Editing a nanobody against a plant syntaxin N-terminal domain

The starting design was a 120-residue nanobody, modelled against a helical surface on a syntaxin N-terminal domain-containing protein from the Pentapetalae, a group of flowering plants. All structures and outcomes here came from a structure prediction model, and real binding may differ.

Target sequence: MSFQDIKHGSNPPSRRTQSPSQAVAAGIFQINTAVATFRRLVDSVGTVKDTPEHRQKLHNTRQRILQLVKDTSAKLKSLSESNRDANAN

Starting nanobody: QVQLQESGGGLVQPGGSLRLSCAASGSTSGIFAMGWYRQAPGKQREQVATIASSGITLYADSVKGRFTISRDNAKNTVYLQMNSLKPEDTAVYYCNALYLGRGGLPGGSWGQGTQVTVSS

Structure prediction before any mutation:
């Protein structure tokens, strides 16, 4: 499998023109970014920054991560099935 | 809580080879993807190669055909075999793992990085 037209470490590729492998790569990048954000938000729990708005942001970020994992896992499963179908010795 | 330890970086001449290793420890059973990123001075960190728990591998176009990612499940270690190295491959290489932790809560870990320098 290869990342077609992927620019690692910069903006994600356009979704409308992405290959399946590019879509998985973008998903993995987005999960990594969102997890880093979530860790920073968790670090502020119990401090003066821990407002109701902060708790809402924690919740929203967690929900975004869970959705990204679900979507990316589905794309990985689809690639695995396509790869087996295309495998000719 | 997954800890990652990279090794295998170094100085190599153009056209040479290196093999990077990343050993995962801690709560490793929930890892669903591991991979390598790299960051050259003055540039953004970029994806290099990823291996999913399913065995599917993904590569940046710039390294396809030259780099190979593999996994030893018994050792919870991923490897990056880097062949036909070019000066453009010079960077700090970071191992990354994404995992589902306790209660299905997602997490991610990064290694400290290992320097790869391709120069005459």
């Amino acid at each position: 499998m290869s990342f077609q037209d992927i620019k690692h470490g910069s903006n994600p590729p356009s979704r409308r023109t992405q290959s399946p492998s590019q879509a998985v790569a973008a998903g993995i990048f987005q999960i990594n970014t969102a997890v880093a954000t979530f860790r920073r938000l968790v670090d502020s729990v119990g401090t003066v920054k821990d407002t109701p708005e902060h708790r809402q942001k924690l919740h929203n970020t967690r929900q975004r991560i869970l959705q990204l994992v679900k979507d990316t896992s589905a794309k990985l499963k689809s690639l695995s099935e396509s790869n087996r179908d295309a495998n000719a010795n | 809580q997954v800890q990652l330890q990279e090794s295998g970086g170094g100085l190599v001449q153009p056209g040479g080879s290196l093999r990077l290793s990343c050993a995962a420890s801690g709560s490793t059973s929930g890892i669903f993807a591991m991979g390598w990123y790299r960051q050259a001075p003055g540039k953004q960190r970029e994806q290099v190669a990823t291996i999913a728990s399913s065995g599917i591998t993904l590569y940046a176009d710039s390294v396809k055909g030259r780099f190979t990612i593999s996994r030893d499940n018994a050792k919870n270690t991923v490897y990056l075999q880097m062949n036909s190295l070019k000066p453009e491959d010079t960077a700090v290489y970071y191992c990354n793992a994404l995992y589902l932790g306790r209660g299905g809560l997602p997490g991610g870990s990064w290694g400290q990085g290992t320097q790869v320098t391709v120069s005459s």

Residues are numbered sequentially along each chain, without an antibody numbering scheme.

The nanobody sat on the target through all three CDR loops and part of its framework. In CDR1, F32 lay against target V69. In CDR2, T50 met target I28, A52 and I56 gathered around target L76, and L58 covered target S21 and V24. CDR3 placed L98 against target I28, I31 and N32, while L105 and P106 reached target F38, R62, I65 and L66. Nanobody Y37 and N96 hydrogen-bonded to target N32, with W110 resting against it, and nanobody Q47 bonded to the backbone of target A25.

Each candidate below carried one nanobody edit and was compared with the baseline, meaning the best design up to that point.

1. Let's begin with I56→L, which was predicted to hurt binding. In CDR2, isoleucine had rested against target L76, L79, S80 and N83. Leucine kept all but N83, and the pose shifted. The two side chains are equally large and similarly hydrophobic, so the position of the branch probably mattered here. The baseline kept I56.

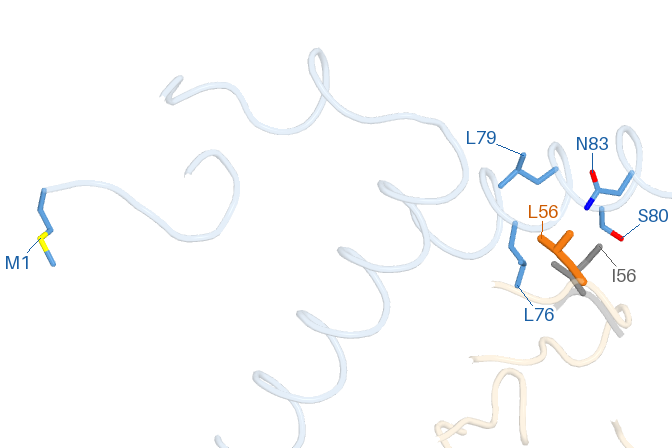
I56→L near target L76, L79, S80 and N83, with the old side chain in gray, the new one in orange and target residues in blue. The close-ups each come from a single predicted structure, whose polar contacts are dashed; the text goes by what most predictions agree on, which may be fewer bonds.

2. The G108→M variant probably bound far worse, according to the model. This CDR3 glycine had only grazed target V35, and with methionine there the nanobody could not be placed reliably. A long side chain may have crowded the site, or the loop may have needed glycine's backbone freedom. The edit was dropped.

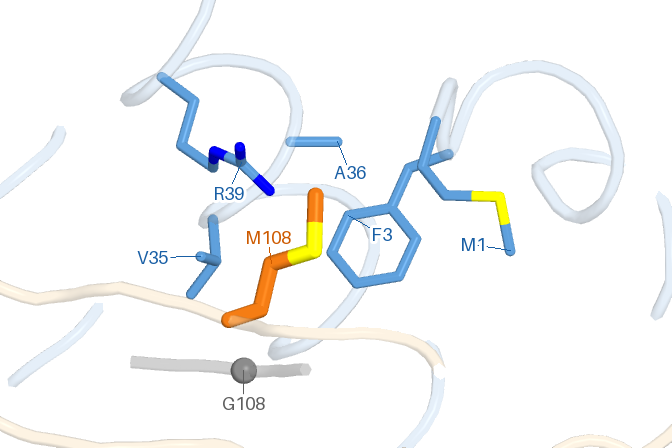
G108→M, shown with target V35, A36 and R39.

3. Taken on its own, T50→E appeared to strongly disfavor predicted binding. The CDR2 threonine had leaned on target I28, whereas the glutamate variant found no dependable binding position. Burying a charge against a hydrocarbon side chain is costly, which may explain the loss. T50 stayed.

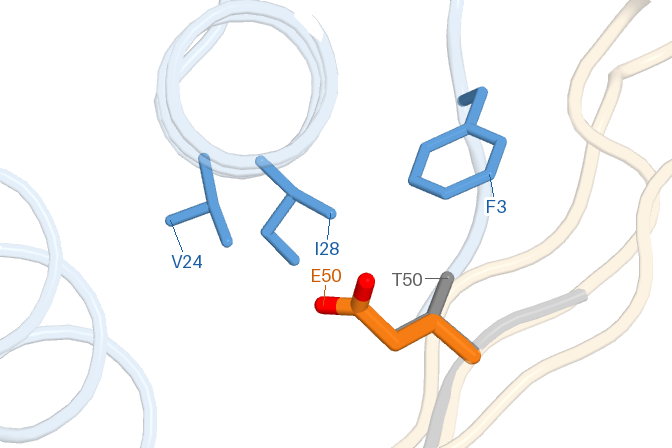
T50→E overlaid on the baseline pose, with target V24 and I28.

4. The sequence containing L58→Y was expected to bind much more loosely. Leucine had covered target S21 and V24 from CDR2, and the tyrosine version left the model unsure of the complex. A rigid ring with a polar tip may have been a poor match for those small residues. The baseline was unchanged.

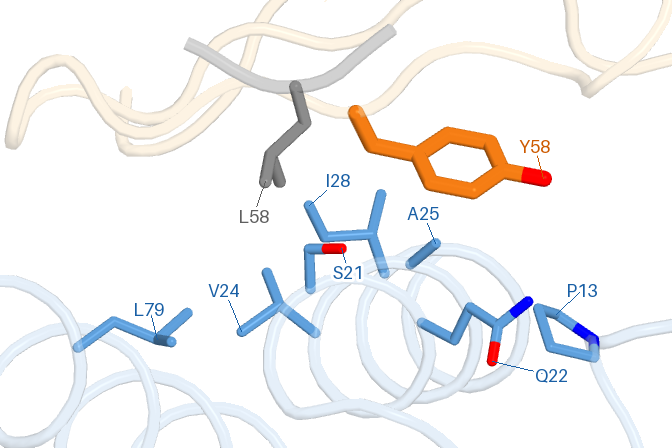
L58→Y beside target S21, Q22, V24 and A25.

5. Introduced into the nanobody, L98→A gave a severely compromised predicted affinity. This CDR3 leucine had nestled against target I28, I31 and N32, and no convincing pose remained without it. Alanine's lone methyl group probably could not fill the space beside the target's isoleucines. L98 was retained.

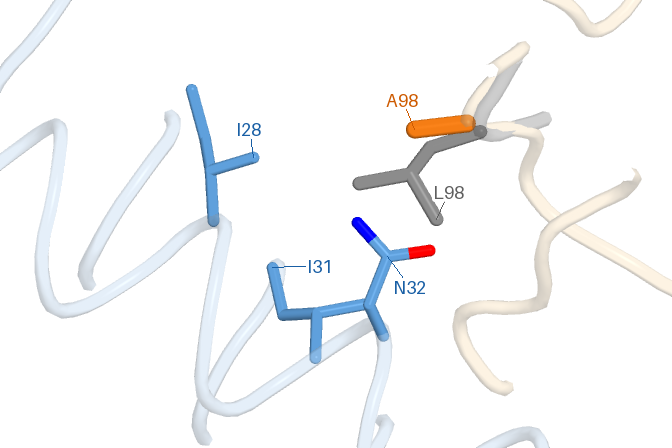
L98→A overlaid on the baseline pose, with target I28, I31 and N32.

6. The modelled grip of the L100→Y variant tightened. In CDR3, leucine had only brushed target V69, while tyrosine settled against it and the pose shifted. The broad aromatic ring plausibly offered the valine more surface, although the shift may also have contributed. This candidate became the baseline.

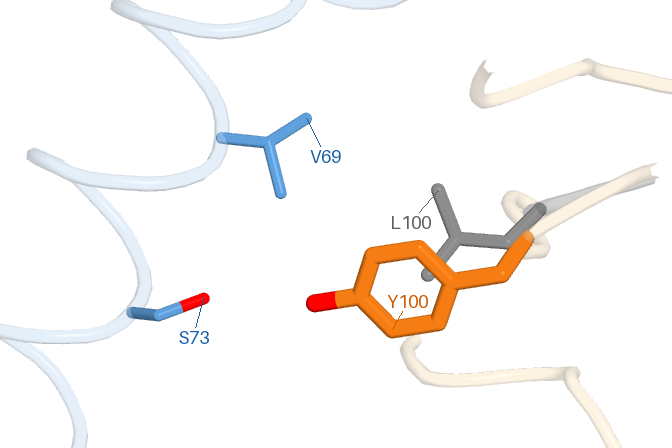
L100→Y with target V69 and S73.

7. Next came L58→G, which was predicted to hurt binding badly. In the new baseline, L58 touched target S21, V24 and A25. Glycine removed the side chain altogether, and the model could no longer settle on a complex. Together with the tyrosine result, this suggested a need for a medium-sized hydrophobic residue, so L58 stayed.

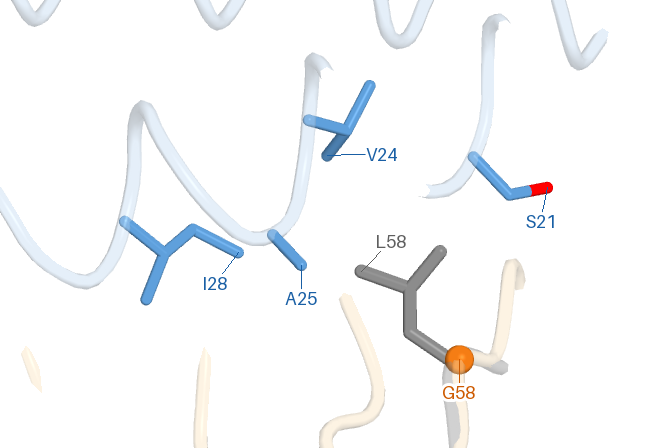
L58→G overlaid on the baseline pose, with target S21, V24, A25 and I28.

8. The L105→Y variant probably bound far worse, going by the prediction. Leucine had tucked in among target F38, R62 and L66, but tyrosine yielded no trustworthy arrangement. An aromatic ring can pair well with phenylalanine or arginine, yet here it may have been too large or too flat. The edit was set aside.

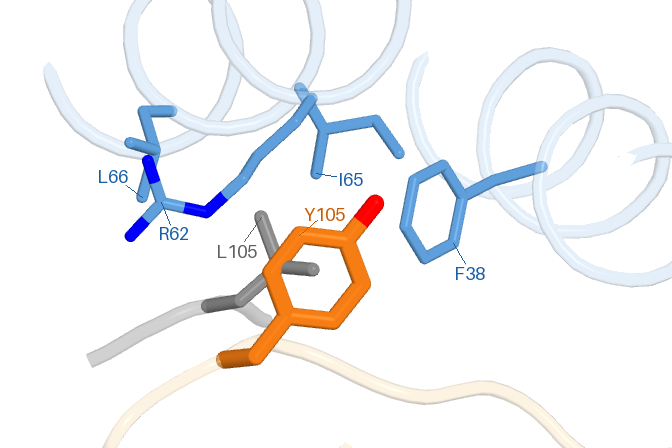
L105→Y among target F38, R62, I65 and L66.

9. By itself, L105→A appeared to weigh heavily against binding in the model. Trimming the leucine that met target F38, R62 and L66 also left the nanobody without a reliable placement. With both a larger and a smaller residue faring badly, this patch seemed to call for something of leucine's size and shape. L105 remained.

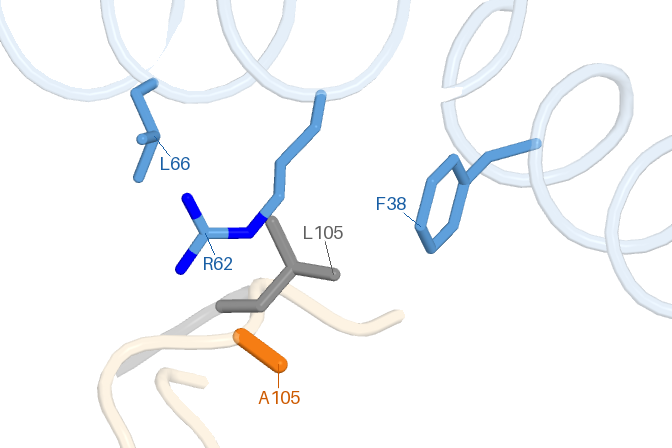
L105→A with target F38, R62 and L66.

10. The sequence containing G108→Y was computed to bind much more loosely. Glycine had made only glancing contact with target V35 and R39, and the tyrosine variant had no well-defined pose. As with methionine, the apparent opening beside the loop may not have been usable space. The baseline kept its glycine.

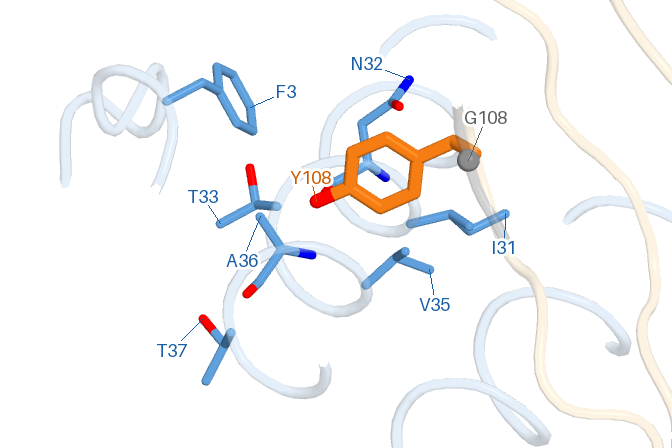
G108→Y overlaid on the baseline pose, with target N32, V35 and A36.

11. Placed in CDR3, G107→E gave an improved predicted affinity. Both glycine and glutamate merely skimmed target V35, so the contacts did not explain the gain. Replacing glycine restricts a backbone and might have steadied the loop, but that is conjecture. E107 joined Y100 in the baseline.

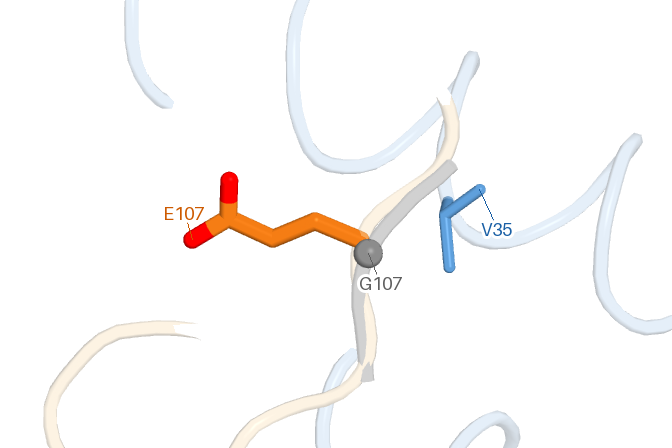
G107→E next to target V35.

12. The predicted grip of the A52→V variant tightened. This CDR2 position rested against target L76 both before and after the edit. Valine's two extra carbons probably made a snugger hydrophobic fit with the same partner. V52 was carried forward alongside Y100 and E107.

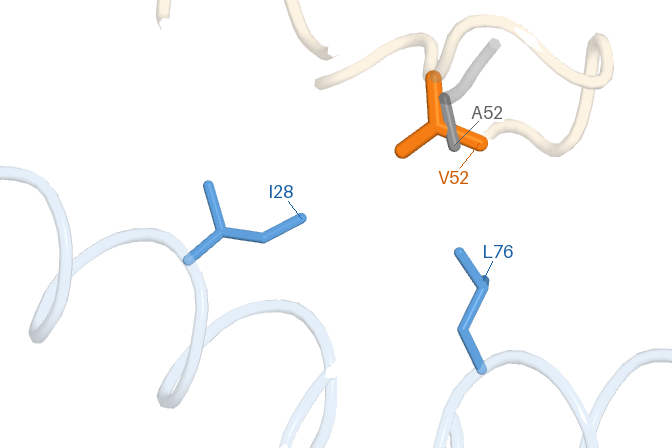
A52→V with target I28 and L76.

13. Consider L98→F, which was expected to hurt binding severely. Leucine had been seated against target I31 and N32. With phenylalanine, the nanobody took up a different pose in which the ring only grazed target I28 and L76. Hydrophobicity alone was apparently insufficient, and the ring may not have fitted where leucine did. L98 stayed.

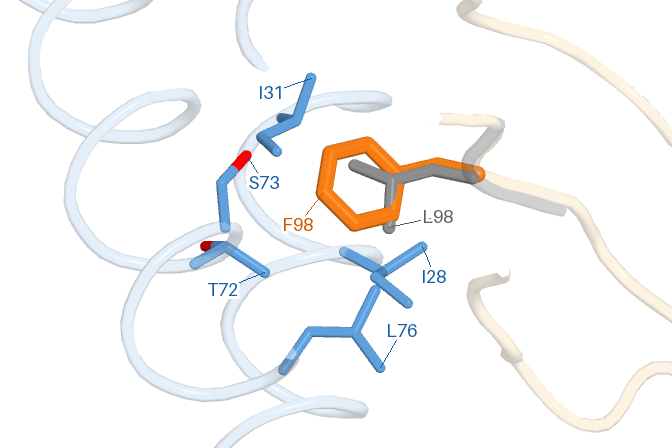
L98→F with the baseline nanobody overlaid on the variant's pose, showing target I28, I31 and L76.

14. The V52→I variant probably bound about equally well in the model. Isoleucine kept valine's contact with target L76 and also reached target I28. There seemed to be room for another carbon, but the added contact brought no clear benefit. The baseline kept V52.

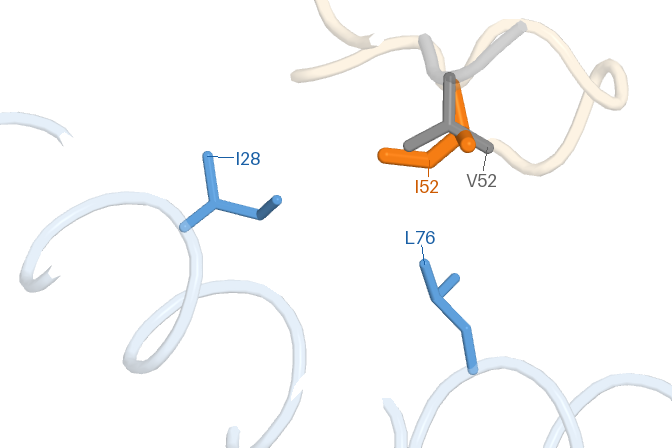
V52→I with target I28 and L76.

15. On its own, T50→A appeared neutral for predicted binding. Alanine retained only a faint touch on target I28, where threonine had sat firmly. Elsewhere, nanobody Q47 gained a hydrogen bond to the backbone of target A25 and a contact with target F29, which may have compensated. Given the glutamate result, being small and uncharged seemed to matter more here than having a hydroxyl. T50 was kept.

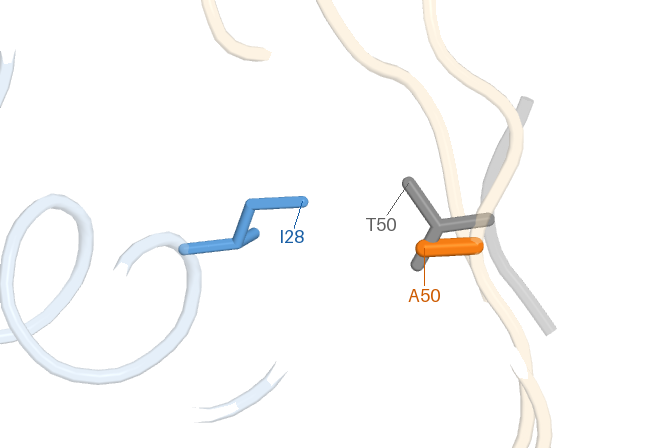
T50→A beside target I28.

16. The sequence containing N96→Q was predicted to bind far more loosely. The CDR3 asparagine had hydrogen-bonded to target N32, while the glutamine variant could not be positioned with any certainty. Glutamine carries the same amide one carbon farther out, so the bond probably depended on exact reach. N96 remained.

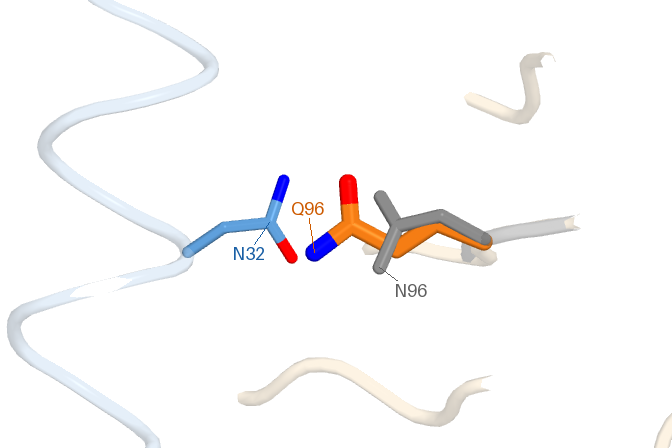
N96→Q overlaid on the baseline pose, with target N32.

17. Introduced again, now alongside V52 and E107, G108→Y gave a compromised predicted affinity. Glycine had just skirted target V35. Tyrosine lay against target N32, V35, A36 and R39, and its backbone hydrogen-bonded to R39. However, target N32 lost its hydrogen bond with nanobody Y37 and its contact with nanobody W110. The ring seemed to win its contacts at the expense of more valuable ones, and G108 stayed.

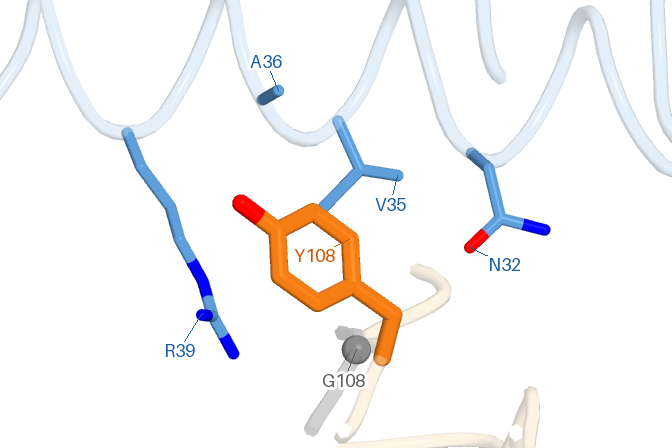
G108→Y with target N32, V35, A36 and R39.

18. The computed grip of the L98→H variant loosened sharply. Leucine's contacts with target I31 and N32 disappeared, and histidine ended up against target V24 in another pose. A flat, polar ring was probably a poor substitute for a branched hydrocarbon at this spot. The edit was not kept.

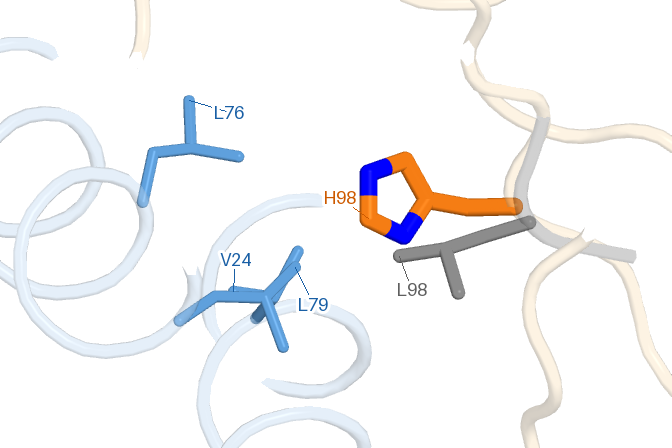
L98→H with the baseline nanobody overlaid on the variant's pose, showing target V24, L76 and L79.

19. Then there was L98→P, predicted to do great harm to binding. Where leucine had held target I31 and N32, proline left no credible pose. It has a shorter reach and constrains the backbone. Like alanine, phenylalanine and histidine, it probably failed to reproduce leucine's fit, and the baseline stood.

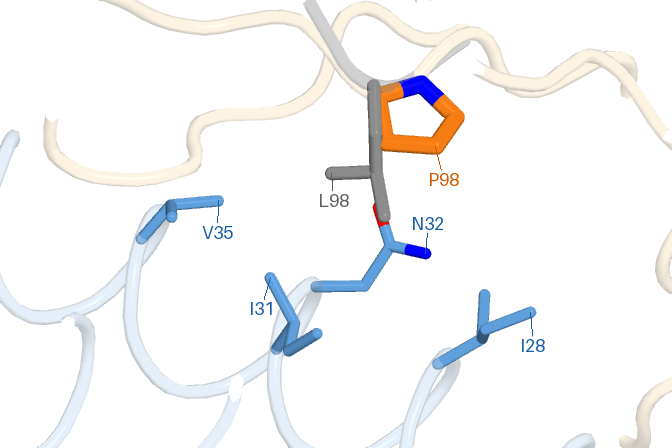
L98→P overlaid on the baseline pose, with target I28, I31, N32 and V35.

The best design overall was A52→V/L100→Y/G107→E. It was predicted to bind far better than the start, and the model was confident in its interface.

Final nanobody: QVQLQESGGGLVQPGGSLRLSCAASGSTSGIFAMGWYRQAPGKQREQVATIVSSGITLYADSVKGRFTISRDNAKNTVYLQMNSLKPEDTAVYYCNALYYGRGGLPEGSWGQGTQVTVSS

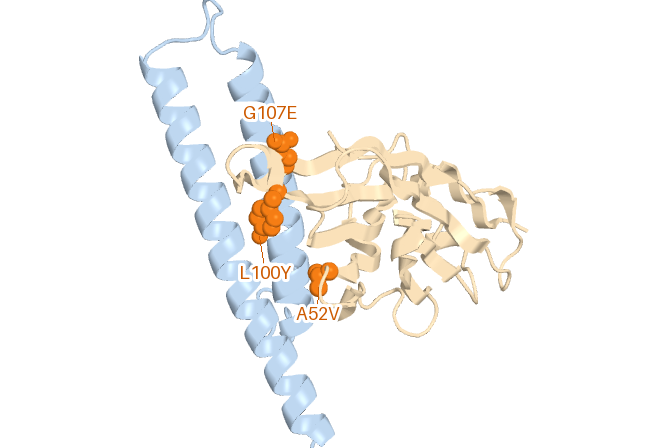
The whole final complex, with the target in pale blue, the nanobody in pale orange and the side chains that differ from the start as orange spheres.

So what did this target want? The predictions favored closely fitted aliphatic side chains on its hydrophobic patches. In the final nanobody, L98 met target I31 and N32, L58 covered target S21, V24 and A25, and L105 sat among target F38, R62, I65 and L66, with P106 alongside on target I65 and V69. Every replacement tried for those leucines, smaller or larger, fared far worse. Near target L76, the model preferred valine or isoleucine at nanobody position 52, and isoleucine over leucine at 56. Position 50, facing target I28, accepted small, uncharged threonine or alanine.

The polar center was target N32, hydrogen-bonded by nanobody Y37 and N96 and flanked by W110. The predictions favored preserving that arrangement, including the short asparagine at 96. Nanobody D61 also bonded to target Q22 in the final model, though no edit tested it. Tyrosine at nanobody position 100 and glutamate at 107 were both favored, although neither was among the main contacts of the final interface.

The predictions argued against glutamate facing target I28, a longer amide at nanobody position 96, rings or shortened side chains in place of the leucines at 58, 98 and 105, and bulk in place of G108. Extra contacts were no guarantee of better predicted binding, especially when they disturbed the group around target N32.